# Fitting a minibinder to a charged and aromatic site on a WbqC family protein

The site on this WbqC family protein, from a Pyrinomonadaceae bacterium, posed a problem of mixed chemistry. Arginines and lysines lay close to aromatic rings, prolines and exposed loop backbone. A binder had to cover nonpolar surface while leaving polar groups either a partner or access to water.

Target sequence: MFRIDEANRVIVSIHQPHFLPWIGYFNKVLQSDAFVWLNYVQYRKNYFQNRTKVKNINEEPLWLTLPVHAKHDMAINQVVIADPRWRIRVCKTIEQCYQKTPYFAECWTALSTEIMQAPDNLDEVNYQTFLVLLRLLNGSHVQVSRVEEIPVTSTDPTERLVEICTYLGASQYIAGRGGHNYLRLEEFKKAKIDVIWQEFEPSKVVYPQLGSTFIPGLSIIDCIFNLGPAKARELIQSAWAPQP

Starting minibinder, 63 residues: MSYSSSYSYDELFKRFLALMNDPDFKEFFDNGDFFGEDSEKLQEYLKKYGLSYEDFMMLLKEI

Computed backbone of the complex, before any changes:
Amino acid sequence: MFRIDEANRVIVSIHQPHFLPWIGYFNKVLQSDAFVWLNYVQYRKNYFQNRTKVKNINEEPLWLTLPVHAKHDMAINQVVIADPRWRIRVCKTIEQCYQKTPYFAECWTALSTEIMQAPDNLDEVNYQTFLVLLRLLNGSHVQVSRVEEIPVTSTDPTERLVEICTYLGASQYIAGRGGHNYLRLEEFKKAKIDVIWQEFEPSKVVYPQLGSTFIPGLSIIDCIFNLGPAKARELIQSAWAPQP
Amino acid sequence: MSYSSSYSYDELFKRFLALMNDPDFKEFFDNGDFFGEDSEKLQEYLKKYGLSYEDFMMLLKEI
Repeated sequence: MFRIDEANRVIVSIHQPHFLPWIGYFNKVLQSDAFVWLNYVQYRKNYFQNRTKVKNINEEPLWLTLPVHAKHDMAINQVVIADPRWRIRVCKTIEQCYQKTPYFAECWTALSTEIMQAPDNLDEVNYQTFLVLLRLLNGSHVQVSRVEEIPVTSTDPTERLVEICTYLGASQYIAGRGGHNYLRLEEFKKAKIDVIWQEFEPSKVVYPQLGSTFIPGLSIIDCIFNLGPAKARELIQSAWAPQP
Repeated sequence: MSYSSSYSYDELFKRFLALMNDPDFKEFFDNGDFFGEDSEKLQEYLKKYGLSYEDFMMLLKEI
């Protein structure tokens, strides 16, 4: 009876760019039929748009940071990377952190090639490396779109999300818990779109890392390099799934 | 090392939203310097709202 509704559902997620995002980001993406790269939101200094956490050789968290030129109120897609040596520095840091992991040799060439060829544009770096990571995780079932590919007319943040979801034919939208305070759920209901709250707790998703101490919330590359792409995908998908 | 504090994740998230809605913090966050764990100004705000740095950084990923 209710299985007919499940067979017809289309799940959409929408997220601002992050640099080499964490496992919870990819949980939302991999649980979706379509994912929208929301690159017109405001750049925020010291957020996750230009930096990510990795585990260094001393088994400590380390910020891996893209140096940017950005001003207040600048959109993410307008941000320029400040120092062209960032490519070599980022690659060297990742090698130093992860070259001893079991799957580094298998996975590094695809990622490093993309980093070394990327332009000095924050959005392009994030988008192209995101696509490499999604491919490594065998995420080809997810239809990825950039928001500029979608006709959006509203200036209201919630109405824009509903417009995007409606354009993609969504029946369900996966929201992060922060949305409880900003989303007008009535607008989703009017559009016949169910909001599903992602219930991802970083400390509950554990996998082997280099060293003796687990650090939650690292970049997905820590998981991929340690577990390999197949087991990383399985871990991500098992962490949380939308329920009817 | 335990990532979670003695508070529930929901309680931490409520404190986090209160911090993020503080107008002075929002201005600091939007226009301020890098957030290092040793930032005195960040530590002052985190103490005011009862958040550890580790919990703050993890909760930032929810927005």

All structures and binding outcomes here came from computation, and none was measured. A script chose the mutations, and each variant was built on and compared with the best design so far, called the reference.

## 1. D33Q

D33Q, in a binder loop, was computed to be neutral. The aspartate had only grazed target K45 and N46, and the glutamine made no lasting contact. The negative charge apparently contributed little despite the nearby lysine, and the starting design remained the reference.

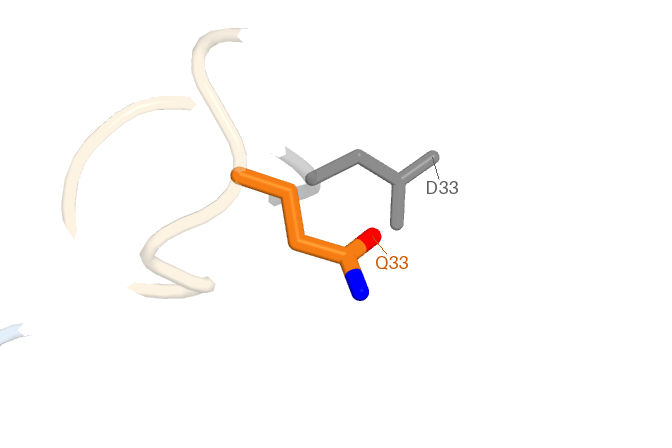
D33Q, with the old binder overlaid on the new pose, the old side chain gray and the new orange; target residues, blue in other close-ups, are too distant to appear. The close-ups each come from a single predicted structure, whose polar contacts are dashed; the description keeps to bonds found in a majority of the models.

## 2. E54D

E54D, in binder helix 4, was computed to be favorable. The glutamate had lacked a steady partner, whereas the aspartate formed a salt bridge with target K53. Since the charge was unchanged, the shorter side chain probably held its carboxylate in a more useful place. Elsewhere, binder I63 settled against target G178, and binder F34 left target N46. This variant became the reference.

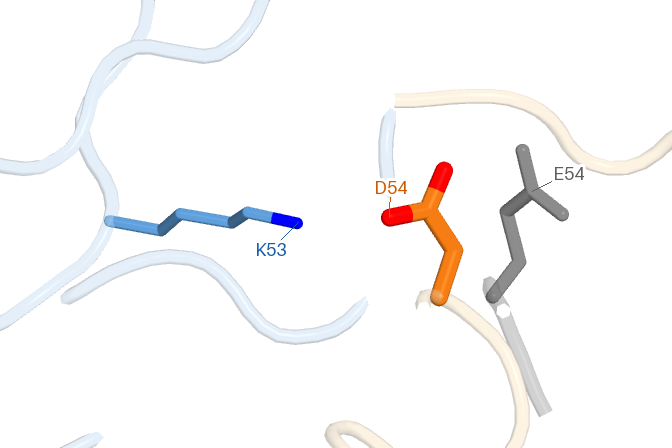
E54D beside target K53.

## 3. F13D+N21L+K61Y

The combination F13D+N21L+K61Y was computed to be strongly unfavorable and was discarded. The binder could no longer be placed reliably, so only the old contacts offered clues. In helix 1, binder F13 had rested on target R177, and binder N21 had brushed target N181. Binder K61 had lain against target W22 and F48 while hydrogen bonding to the G217 backbone. Replacing a contacting ring with a charge, or crowding the aromatic patch with tyrosine, could each have been responsible.

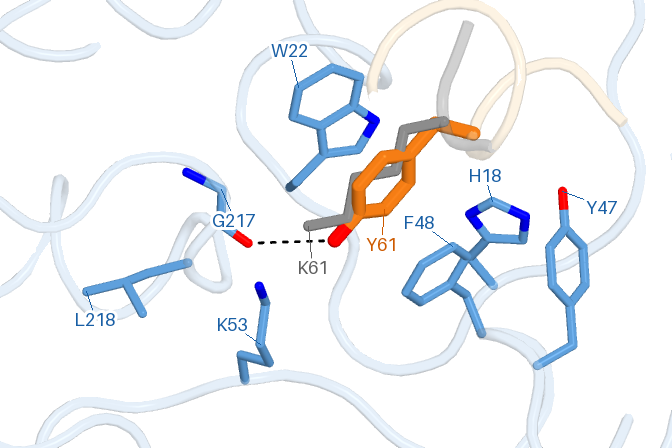
K61Y with target H18, W22, Y47, F48, K53, G217 and L218.

## 4. F29Y+N31H

In binder helix 2, F29Y+N31H made no appreciable computed difference. Like the phenylalanine, binder Y29 leaned on target R44 and made a backbone hydrogen bond to it, while either residue at 31 only skimmed target H72. Binder L17 gained contact with target N181 without evident benefit, and neither mutation was kept.

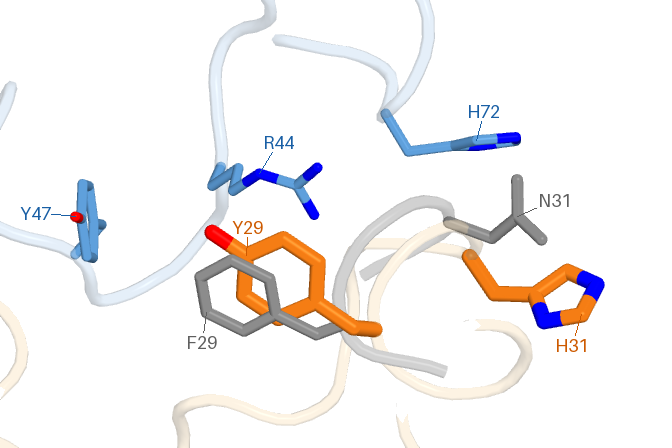
F29Y+N31H with target R44, Y47 and H72.

## 5. N31L+M58H+I63V

N31L+M58H+I63V was computed to be unfavorable, so the reference stood. Binder position 31 stayed marginal to target H72. Binder M58 had covered target P202 and P216, whereas histidine touched W22 and P202. At the binder's C terminus, valine loosened the contact with target G178, although binder L60 gained a backbone hydrogen bond to target Y47. A polar ring may have suited the proline surface poorly, but its effect was not isolated.

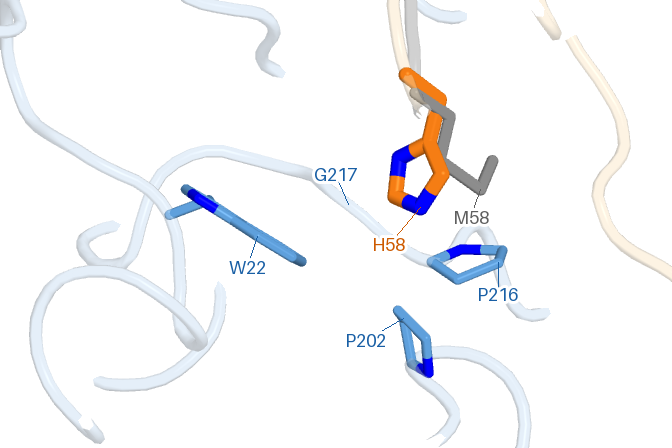
M58H among target W22, P202, P216 and G217.

## 6. F35V+K61L+E62Q

Together, F35V+K61L+E62Q were computed to be neutral and were not adopted. Valine gave up most of binder F35's contact with target R44 and N46. Binder L61 lay against target W22, F48 and G217 without lysine's hydrogen bond. At binder position 62, glutamine traded a salt bridge to target R177 and a backbone bond to G178 for contact with W22 and a hydrogen bond to the F200 backbone. Binder D54 also lost its salt bridge, so gains and losses may have cancelled.

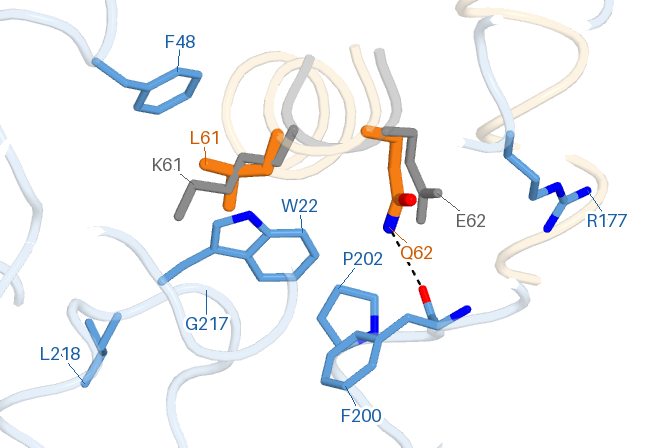
K61L+E62Q with target W22, F48, R177, F200, P202, G217 and L218.

## 7. K61L

On its own, K61L was computed to be neutral, leaving the reference unchanged. Leucine preserved the contacts with target W22 and F48 and replaced the hydrogen bond to G217 with simple packing. Binder E62 lost its backbone bond to target G178. Lysine's charge thus seemed dispensable, probably because its hydrocarbon stem did much of the work against the rings.

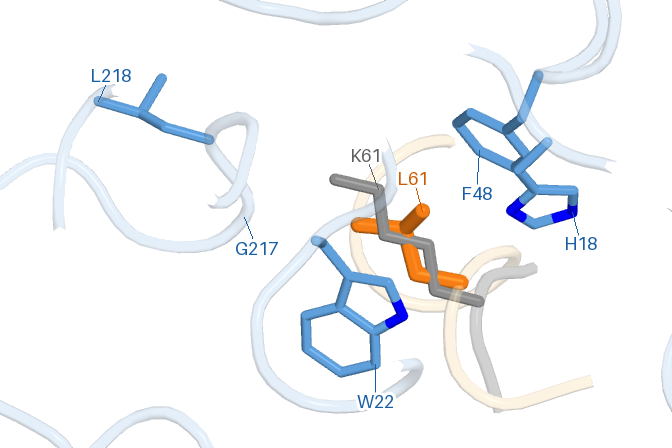
K61L with target H18, W22, F48, G217 and L218.

## 8. L17V+F29M+E62Q

L17V+F29M+E62Q was computed to be favorable, and all three mutations were carried forward. Binder position 17 still only grazed target N181, and binder M29 engaged target R44 less than phenylalanine had. Binder Q62 gave up the salt bridge but lay against target W22 and hydrogen bonded with the backbones of R177, G178 and F200. Binder D33 also met target R44, and binder I63 shifted from target G178 to Y182.

The glutamine offered a plausible explanation, since its amide can donate a hydrogen bond where a carboxylate cannot. However, it had also appeared in neutral variant 6 and could not be credited alone.

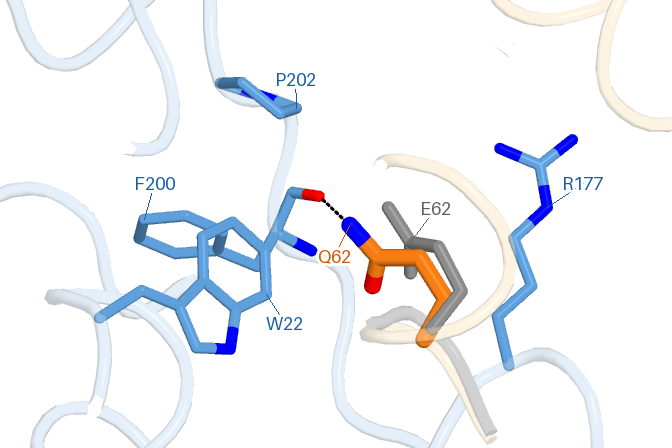
E62Q with target W22, R177, F200 and P202.

## 9. F34G+M58L

The pair F34G+M58L was computed to be strongly favorable and gave the next reference. Binder F34 had held no stable contact, and glycine scarcely reached target K45, but neighboring binder F35 gained a backbone-to-backbone hydrogen bond with that lysine. Glycine's flexibility may have let the two loops align.

Binder L58 kept methionine's contacts with target P202 and P216, while binder K61 took over the packing against target G217. Binder D33 and Q62 lost contact with target R44 and W22, respectively. Either mutation could have supplied the gain.

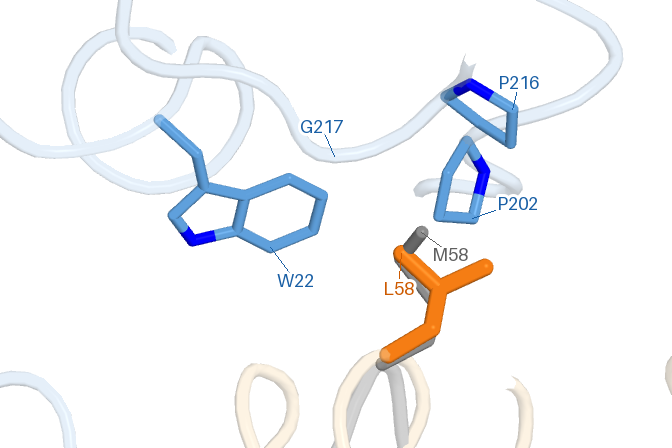
M58L among target W22, P202, P216 and G217.

## 10. S8E+K61L+Q62E

The computed effect of S8E+K61L+Q62E was negligible, and the reference was retained. Binder position 8 stayed off the target, and L61 covered the same patch as lysine. Binder E62 touched target W22 but lacked glutamine's bonds to G178 and F200. Other shifts may have compensated: binder D30 gained bonds to target Q42 and R44, and a hydrogen bond from binder Y9 to target R177 replaced binder D10's salt bridge.

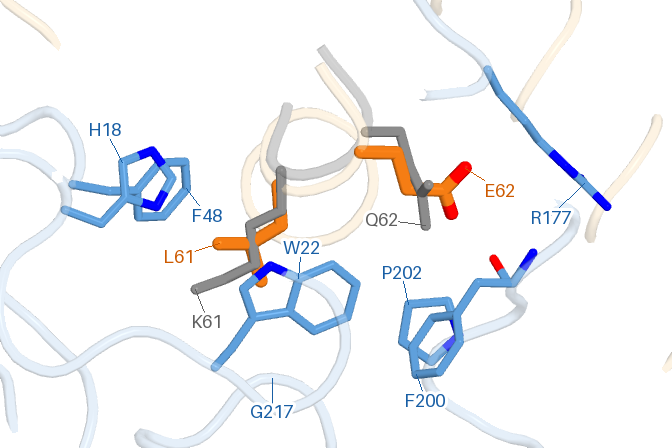
K61L+Q62E with target H18, W22, F48, R177, F200, P202 and G217.

## 11. N21R

N21R was computed to be neutral and was not kept. The asparagine had hydrogen bonded to target N181, whereas arginine merely brushed H180 and N181. That bond was either worth little or offset by changes elsewhere, including a salt bridge from binder D30 to target R44.

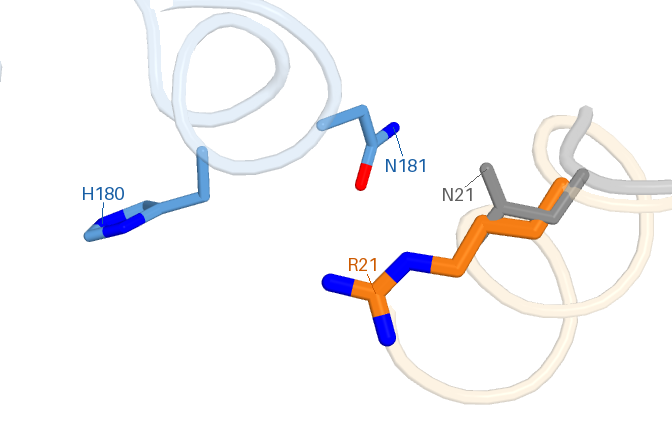
N21R beside target H180 and N181.

## 12. Y9R+M29L+G36P

Y9R+M29L+G36P was computed to be strongly unfavorable. Binder Y9, in helix 1, had rested on target E201 and P202. Arginine formed salt bridges with target E199 and E201 but brought its positive charge close to R177. Binder L29 lost the backbone bond to target R44.

In the binder loop, P36 and D33 engaged target N46, while binder F35 lost its hold on target R44, K45 and N46. Both charge repulsion and a loop reshaped by proline were plausible causes. The new salt bridges did not rescue the variant, which was dropped.

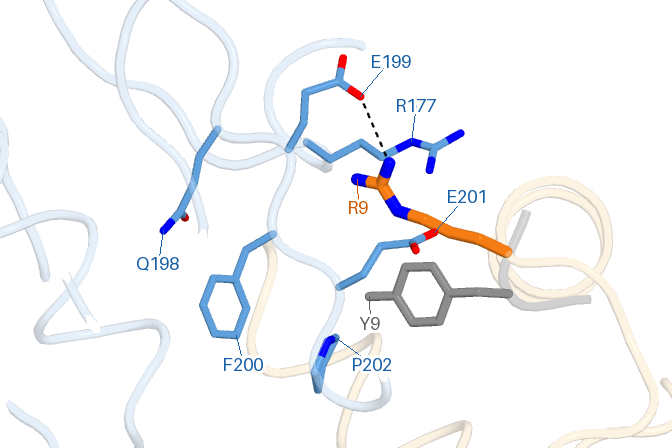
Y9R with target R177, Q198, E199, F200, E201 and P202.

## 13. G36D+K61E+Q62L

With G36D+K61E+Q62L, the computed result was strongly unfavorable, and the reference stayed in place. Binder D36 gained a salt bridge with target K45 and a hydrogen bond to N46. Binder E61 hydrogen bonded to target W22, but lost the G217 bond and placed a carboxylate against W22 and F48. Binder L62 touched target W22 and P202, exchanging the bonds to G178 and F200 for a backbone bond to R177. Stripping water from the acid at 61 may have been costly, though the other mutations could have contributed.

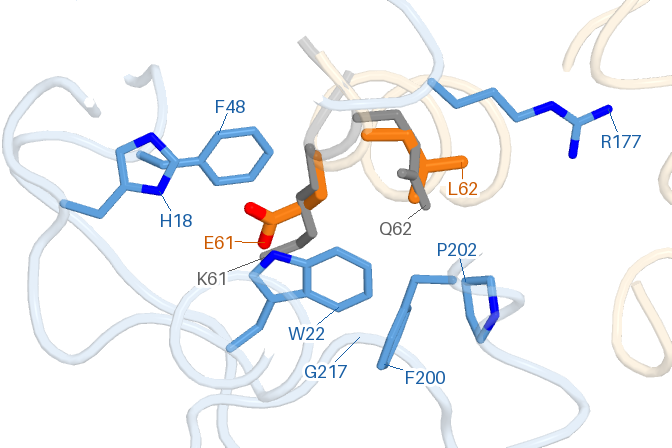
K61E+Q62L with target H18, W22, F48, R177, F200, P202 and G217.

## 14. Y53F+L58I+L60P

Y53F+L58I+L60P, all in binder helix 4, was computed to be strongly unfavorable and was rejected. No dependable model of the complex emerged. Previously, binder Y53 had hydrogen bonded to target R51, binder L58 had covered target P202 and P216, and binder L60 had lain on target Y47 and F48. Proline lacks the backbone NH that a helix needs, making it the leading suspect, but the lost hydroxyl and altered branching were not tested separately.

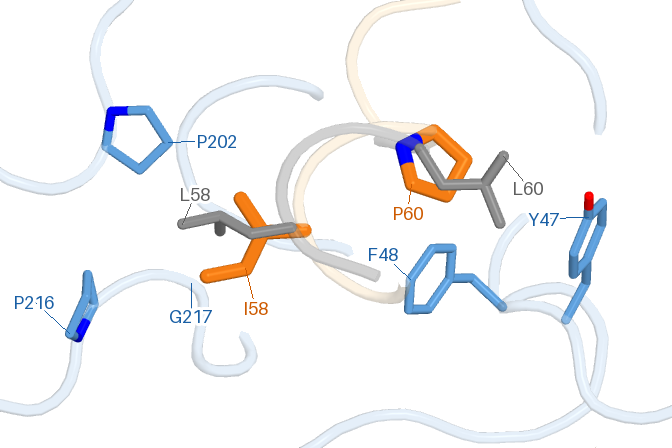
L58I+L60P with target Y47, F48, P202, P216 and G217.

## 15. Y3F+F13W+K61L

Y3F+F13W+K61L was computed to be favorable and became the reference. Binder position 3 had no steady contact before or after. Binder W13 extended phenylalanine's coverage of target R177 to G178, and binder L61 kept the packing against target W22, F48 and G217. Binder D30 regained its salt bridge to target R44 and binder Q62 returned to target W22, while contacts with target N46 and Y182 were lost. Because K61L alone had been neutral earlier, the larger ring at 13 was a likely, though unproven, contributor.

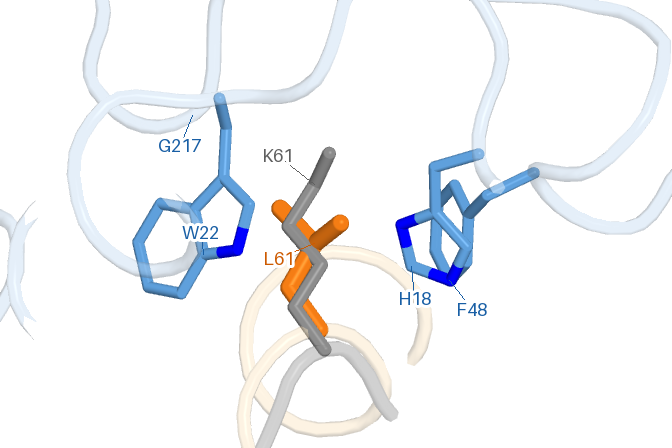
K61L with target H18, W22, F48 and G217.

## 16. M1I+M29E+F35Q

The set M1I+M29E+F35Q was computed to be unfavorable and was not carried forward. The binder's first residue moved from target P61 to S203, and binder E29 made a backbone hydrogen bond to target R44. Binder Q35 preserved the backbone bonds to target K45 and R51 but lost the ring's contacts with R44 and Y47. That lost packing may have outweighed the added contacts, although valine at 35 had been tolerated in variant 6.

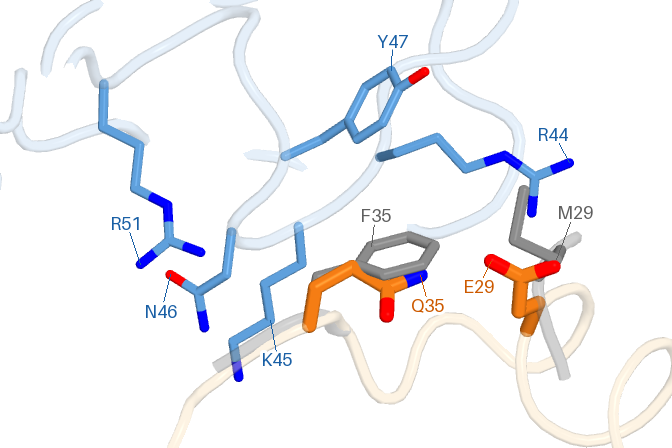
M29E+F35Q with target R44, K45, N46, Y47 and R51.

## The best design and what the predictions favored

Variant 15 was the best overall, with a confidently modelled interface and far better predicted binding than the start. It carried Y3F+F13W+L17V+F29M+F34G+E54D+M58L+K61L+E62Q.

Final sequence: MSFSSSYSYDELWKRFVALMNDPDFKEFMDNGDGFGEDSEKLQEYLKKYGLSYDDFMLLLLQI

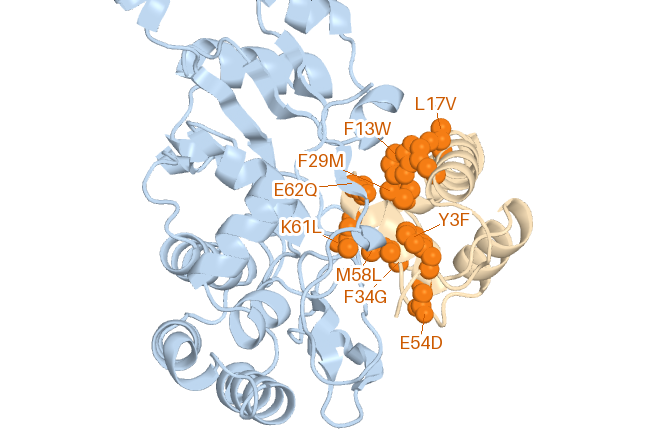
The final complex, with the target pale blue, the binder pale orange and side chains that differ from the start as orange spheres.

The predictions favored a nonpolar face on binder helix 4, with M57, L60 and L61 covering target W22, Y47, F48 and W63, and binder L58 on target P202 and P216. Binder position 61 accepted either leucine or lysine. Polar partners bordered this face: binder Y53 for target R51, binder D54 for target K53, and binder Q62 for the target backbone at G178 and F200, although glutamate was tolerated there. Of the gains, only E54D was isolated.

Beyond that helix, the preferred design set binder Y9 against target E201 and P202, binder W13 against target R177, and binder F35 against target R44 and Y47, with a flexible glycine at 34. Binder D10 and D30 paired with the two arginines. The changes to avoid, all inferred from combined mutations, were acids at binder positions 13 and 61, tyrosine at 61, arginine at 9, histidine at 58, glutamine at 35, and proline in helix 4 or at loop position 36.